Nanobody mutations against a HigA antidote protein

The target is a bacterial addiction module antidote protein of the HigA family.

Target sequence: MSVIQPTHPGEILREEFLKPMGITPYRLAKDIGVPANRITAIIKEQRRISAETALLLSRYFGVSDSLWSNLQAHYNLEVAKDALGEKLKTIPTCQHQPPISHLTD

Starting nanobody, numbered sequentially: EVQLVESGGGVVQPGGSLRLSCAASGFTISTAFMSWVRQAPGKGPEWVSWIFLRRGYTFYADSVKGRFTISRDNSKNTLYLQMNSLRPEDTALYYCARDLNFSFFGPPDYSSQGTLVTVSS

Predicted starting complex, target first:
């Protein structure tokens, strides 16, 4: 059975944006006003994309404001699912009626 | 003009297989976030699988992992869903979608009309 590893948003930034567009991590960091080591840590998949950085990236690349945050949230969830494994199935569902909340993209 | 046209639905017995197709026009699927979504009678939509961007990153809902395979043919601008080991609970209207935000909860910006898949003996 094959297991598909979760895709870190740094891989997507590196392989789908920076490399094809010929933009270095240092040029990106300069243009969006962040320390260069933040960008290099993200593309090495060693650092998550914060909400602030996500907005800057979205503005710079002309994509939806929520794209990078959604990619990061999906990665975090998949990693957590993999780490929890069978333990997640042991959690009982609450019998109380929780408040309904709106989900946003 | 963006259009998504799906085909391949039908009636199969449990344990059977079907392959869905989704032909896209008006944009290039290899640079987009593409997904298959299903909606069972009386239920909300469930995102089944994604394939996106140039490298074709894929994700699957836990309910279909190991049984369904998403793929695409970039030369035909066409998305596919291979469904194996089908179960009665897979019965639903299946449609393909493009999503700008890579969202689990919001509506896609474009979707096909849908094709019914019925799994029953």
């Amino acid at each position: 059975m094959s297991v598909i590893q979760p895709t870190h948003p740094g891989e997507i930034l590196r392989e789908e944006f920076l490399k094809p567009m010929g933009i270095t991590p240092y040029r990106l960091a300069k243009d969006i006003g962040v320390p260069a080591n933040r960008i290099t840590a993200i593309i090495k998949e060693q650092r998550r994309i914060s909400a602030e950085t996500a907005l800057l990236l979205s503005r710079y690349f002309g994509v939806s404001d929520s794209l990078w945050s959604n990619l990061q949230a999906h990665y975090n969830l998949e990693v957590a699912k993999d780490a929890l494994g069978e333990k997640l199935k042991t959690i009982p569902t609450c019998q109380h009626q929780p408040p309904i909340s709106h989900l946003t993209d | 003009e963006v259009q998504l046209v799906e085909s391949g639905g039908g009636v199969v017995q449990p344990g059977g297989s079907l392959r869905l197709s989704c032909a896209a026009s008006g944009f290039t699927i290899s640079t987009a976030f593409m997904s298959w979504v299903r909606q069972a009678p009386g239920k909300g939509p469930e995102w089944v699988s994604w394939i996106f961007l140039r490298r074709g990153y894929t994700f699957y809902a836990d309910s279909v992992k190991g049984r369904f395979t998403i793929s695409r043919d970039n030369s035909k601008n066409t998305l596919y869903l291979q469904m194996n080991s089908l179960r009665p609970e897979d019965t639903a209207l299946y449609y393909c979608a493009r999503d700008l935000n890579f969202s689990f909860f919001g509506p896609p910006d474009y979707s096909s009309q849908g094709t019914l898949v019925t799994v029953s003996s």

All structures and effects described here are computed, and none comes from a measurement.

The first mutant is Leu53Ala + Phe102Tyr. Binder Leu53 rests against target Glu16, and binder Phe102 against target Leu71 and His74. Predicted binding is much stronger, and this becomes the best design so far. The nanobody shifts: Tyr102 lies against target Phe17, Val63 and Leu67, while Ala53 only grazes Glu16. Binder Tyr57 gains a hydrogen bond to target Glu11, and binder Arg54 loses its salt bridge to Glu16. Seating a ring on that hydrophobic patch may explain the gain, though neither mutation is tested alone.

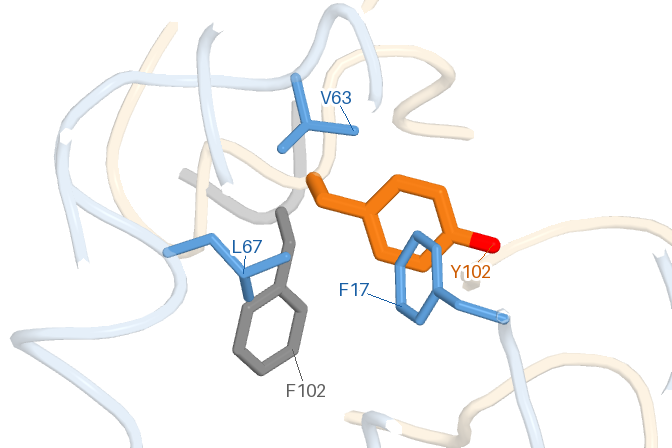
Phe102Tyr by target Phe17, Val63 and Leu67, with the old binder laid onto the new pose (old side chain gray, new orange, target residues blue). In every panel, a dashed line is a polar contact in that particular model; the text goes by what most predictions agree on, which may be fewer bonds.

Phe52Val + Tyr102His changes the ring touching target Ile12, Glu16 and Leu71, along with the ring on the hydrophobic patch. Predicted affinity decreases sharply. Val52 keeps only Glu16 and His102 only Val63. New backbone hydrogen bonds to target Asn70 apparently cannot repay the lost nonpolar packing.

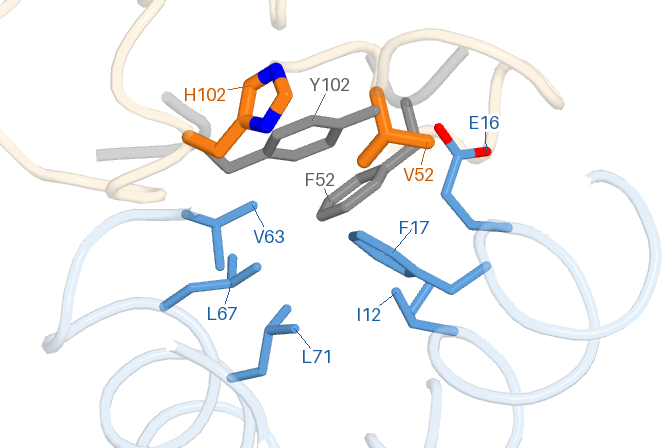
Phe52Val + Tyr102His among target Ile12, Glu16, Phe17, Val63, Leu67 and Leu71.

In Arg54Leu + Asn101Pro + Tyr102Asp, the arginine being replaced touches target Glu16 and Pro20, the asparagine bonds backbone to backbone with target Ser64, and the tyrosine covers the patch. The predicted loss is large, and no reliable pose emerges. Proline may disrupt the backbone bond, and aspartate probably suits a nonpolar surface poorly.

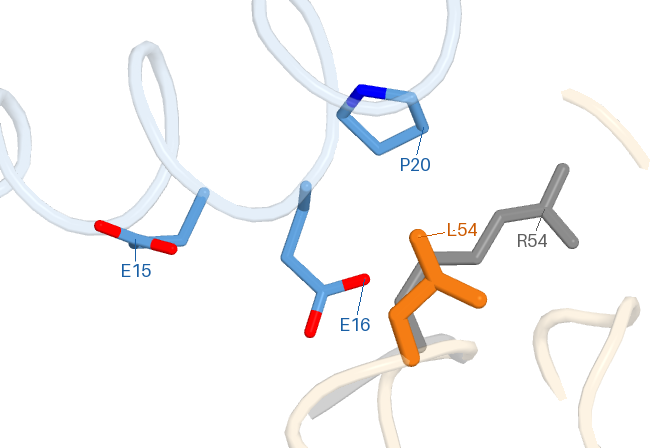
Arg54Leu near target Glu15, Glu16 and Pro20.

Tyr57Ser + Phe59Leu + Phe104Arg replaces three rings. Tyr57 lies along target Glu11, Ile12, Glu15 and Glu16; Phe59 meets target Thr7, Leu71 and His74; and Phe104 covers target Leu67, Asn70 and Leu71. Predicted binding is far weaker, with no convincing placement, plausibly because so much aromatic surface disappears.

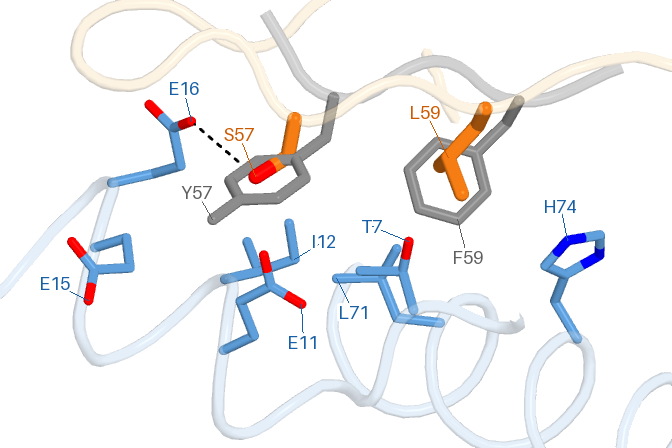
Tyr57Ser + Phe59Leu near target Thr7, Glu11, Ile12, Leu71 and His74.

Arg55Ile + Tyr57His + Phe104Glu alters two of those rings and the arginine that forms a salt bridge with target Glu15. It is computed to be very unfavorable. His57 hydrogen-bonds to target Glu11 and Glu16, and Glu104 to target Asn70, but Ile55 cannot form the bridge and Glu104 loses target Leu71. Making the binder more negative probably also hurts against this acidic site.

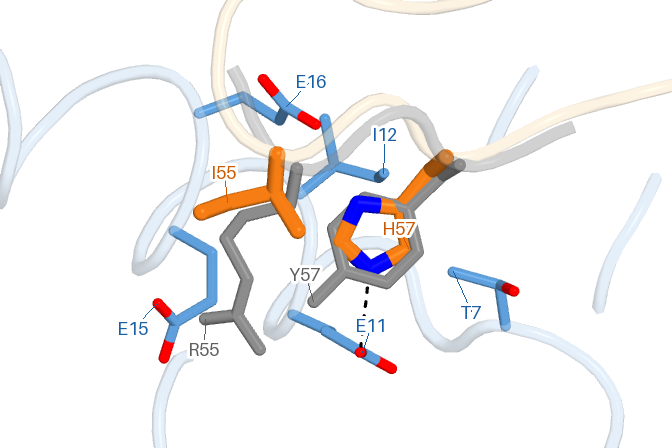
Arg55Ile + Tyr57His beside target Glu11, Ile12, Glu15 and Glu16.

Phe59Tyr + Asn101Met + Tyr102Ile changes residues that meet the target around His74, at Ser64 and on the hydrophobic patch, respectively. Predicted affinity decreases greatly. Without a dependable pose, the loss cannot be traced to particular contacts.

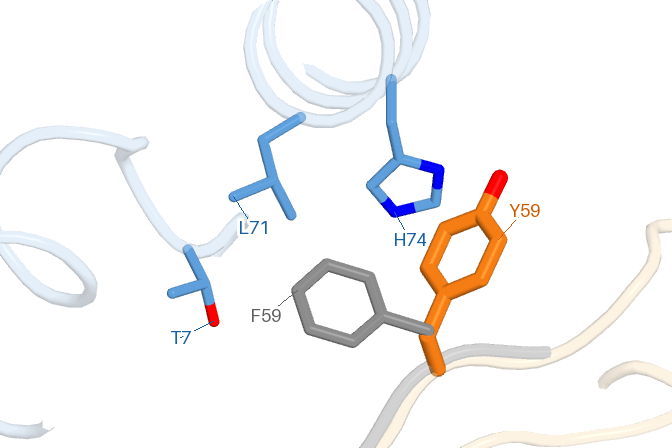
Phe59Tyr, laid onto the earlier pose, by target Thr7, Leu71 and His74.

Phe59His + Asn101Val again changes the partners of target His74 and Ser64, this time keeping binder Tyr102. The result is a large predicted loss with no settled pose. A more polar ring may fit poorly beside target Leu71, or branched valine may strain the binder loop.

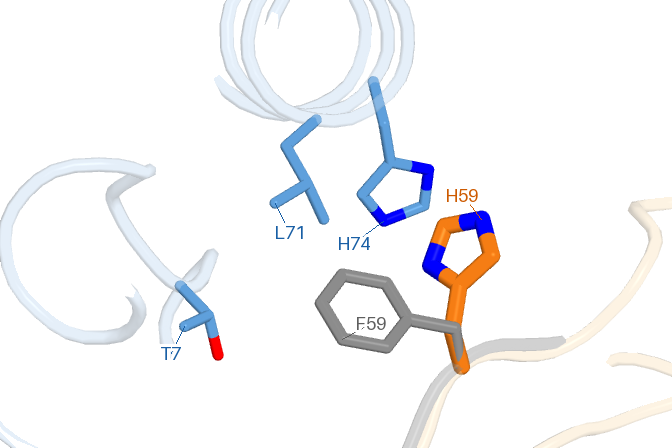
Phe59His, laid onto the earlier pose, by target Thr7, Leu71 and His74.

Phe52Ile + Tyr57Arg replaces two rings that share target Ile12 and Glu16. Predicted binding is much weaker. Arg57 forms a salt bridge with target Glu11 and a hydrogen bond to Thr7 but leaves Ile12, Glu15 and Glu16, while Ile52 loses target Leu71. Broad packing seems to matter more here than an added charge pair.

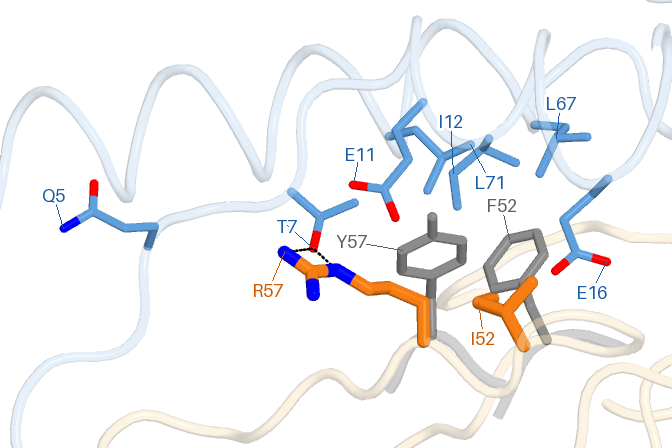
Phe52Ile + Tyr57Arg among target Thr7, Glu11, Ile12, Glu16 and Leu71.

Phe59Val + Ser103Met changes the ring on target Thr7, Leu71 and His74, and a serine that brushes target Ser64, Ser66 and Asn70. The pair is computed to be strongly unfavorable. Met103 gains a backbone hydrogen bond to Asn70, but Val59 scarcely reaches Thr7 and His74, suggesting that it is too short.

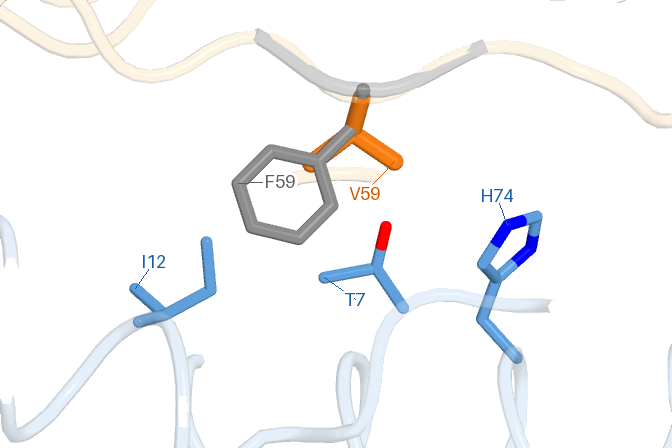
Phe59Val by target Thr7, Ile12 and His74, with the old binder laid onto the new pose.

Phe52Ile + Arg54His alters two neighbors of target Glu16, the first of which also touches target Ile12 and Leu71. Predicted affinity decreases steeply. His54 retains a backbone hydrogen bond to Glu16, but Ile52 loses both hydrophobic partners, and binder Phe59 also parts from Leu71. Thinner packing is the likely cause.

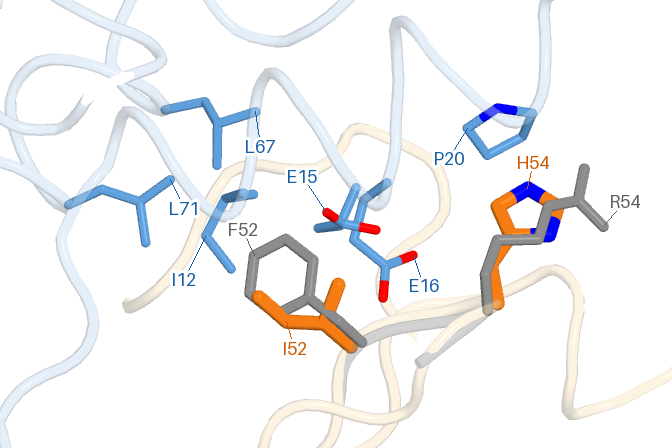
Phe52Ile + Arg54His near target Ile12, Glu16, Pro20 and Leu71.

Ala53Gly + Tyr57Thr trims an alanine that skims target Glu16 and the tyrosine bonded to target Glu11. Predicted binding is far weaker, and the placement is uncertain. Threonine probably cannot span the ring's surface, and glycine may loosen the loop.

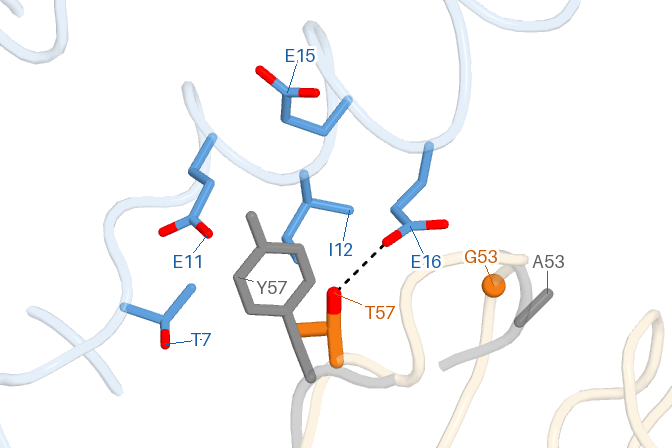
Ala53Gly + Tyr57Thr beside target Glu11, Ile12, Glu15 and Glu16.

Arg54Gly + Arg55Lys + Asn101Leu changes the binder's contact with target Glu16 and Pro20, its salt bridge to Glu15 and its backbone bond to Ser64. This brings a predicted gain, and all three mutations carry forward into the best design so far. Gly54 hardly meets Glu16, Lys55 keeps the bridge and lies against Glu15, and Leu101 preserves the backbone bond. The contacts offer no clear explanation, though glycine might let the loop settle more comfortably.

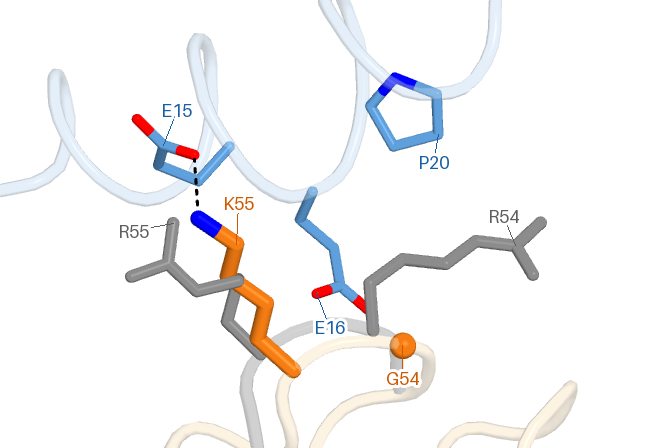
Arg54Gly + Arg55Lys near target Glu15, Glu16 and Pro20.

Phe59Leu + Phe105Gln replaces one ring now touching target Thr7, Ile12, Leu71 and His74, and another on target Asn70. The predicted loss is large. Leu59 only brushes Leu71 and Gln105 makes no lasting contact, so lost packing is probably responsible.

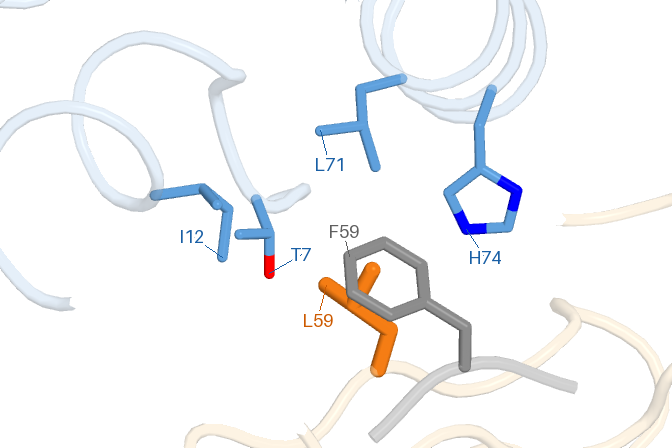
Phe59Leu among target Thr7, Ile12, Leu71 and His74.

Phe52Trp + Leu101Tyr enlarges the ring on target Ile12, Glu16 and Leu71, and the residue bonded to target Ser64. It is computed to be highly unfavorable. Tyr101 keeps the bond and Trp52 adds target Phe17 and Leu67, but binder Tyr102 loses Phe17. Tryptophan may be crowding that tyrosine aside.

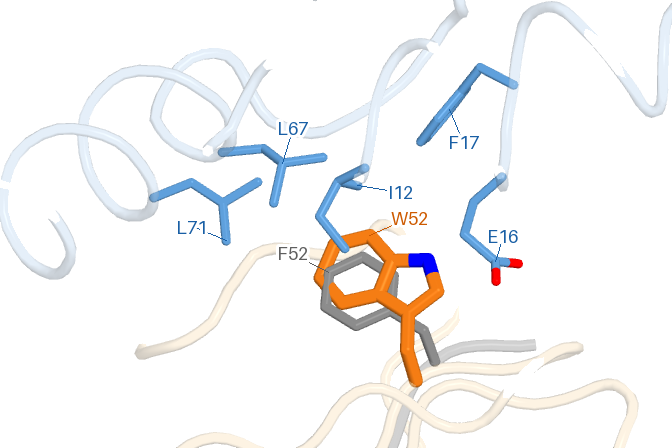
Phe52Trp among target Ile12, Glu16, Phe17, Leu67 and Leu71.

Thr31Ser + Leu101Asn changes a threonine with no stable target contact and restores asparagine opposite target Ser64. Predicted binding is essentially unchanged, and neither mutation is kept. The backbone bond persists, suggesting that the earlier gain owes more to binder positions 54 and 55 than to Leu101.

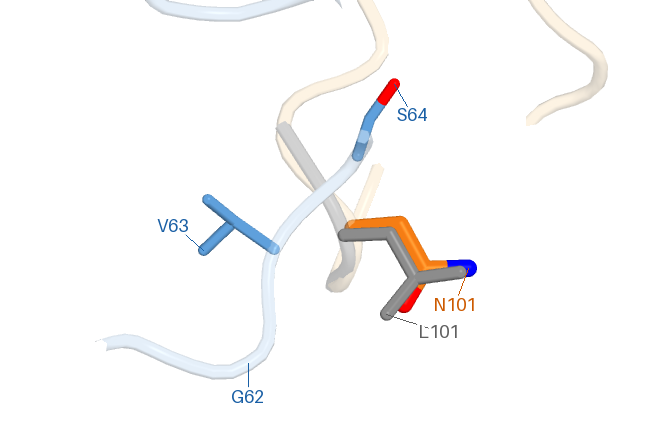
Leu101Asn beside target Gly62, Val63 and Ser64.

Gly54Pro + Phe59Tyr + Phe104Ile alters the glycine near target Glu16 and two rings sharing target Leu71. Predicted affinity decreases sharply, leaving no trustworthy pose. A stiffened loop, a crowded hydroxyl or a missing ring could each contribute.

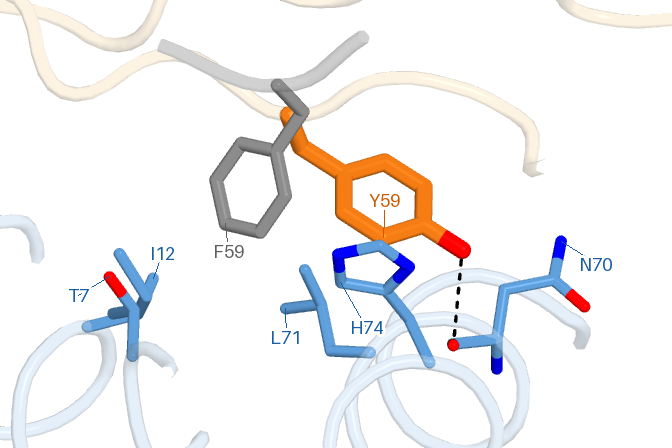
Phe59Tyr near target Thr7, Ile12, Asn70, Leu71 and His74.

Phe52Tyr + Tyr57Asp changes two rings on target Ile12, the second also bonded to target Glu11. Predicted binding is much weaker, with no well-defined pose. The target's glutamates probably repel the aspartate, though the added hydroxyl may also matter.

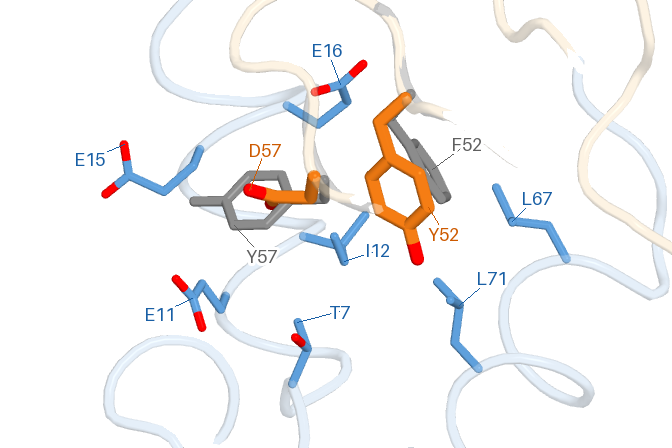
Phe52Tyr + Tyr57Asp, laid onto the earlier pose, near target Glu11, Ile12, Glu15, Glu16 and Leu71.

The best design overall carries Leu53Ala + Arg54Gly + Arg55Lys + Asn101Leu + Phe102Tyr. Its interface is confidently modelled, and its predicted binding is far stronger than the starting nanobody's.

Final sequence: EVQLVESGGGVVQPGGSLRLSCAASGFTISTAFMSWVRQAPGKGPEWVSWIFAGKGYTFYADSVKGRFTISRDNSKNTLYLQMNSLRPEDTALYYCARDLLYSFFGPPDYSSQGTLVTVSS

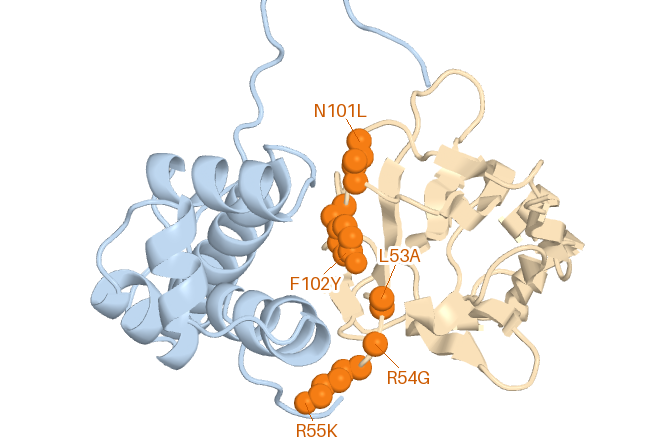
The final complex, with the target pale blue, the binder pale orange and side chains that differ from the start as orange spheres.

Against this target, the predictions favor an aromatic binding face. Binder Phe52 and Phe59 share target Ile12 and Leu71, while binder Tyr57 combines packing with a hydrogen bond to target Glu11. Binder Tyr102 covers target Phe17, Val63 and Leu67, and binder Phe104 and Phe105 meet the target helix around Asn70. Alongside these rings, the predictions favor small residues at binder positions 53 and 54 and a positive side chain at 55 facing target Glu15. Binder position 101 bonds through its backbone and accepts either asparagine or leucine.

The predictions argue against shrinking the rings, trading their packing for polar contacts, enlarging positions 52 and 101 together, or placing acidic residues at 57, 102 or 104. Every mutant combines mutations, so these preferences for individual positions remain inferences.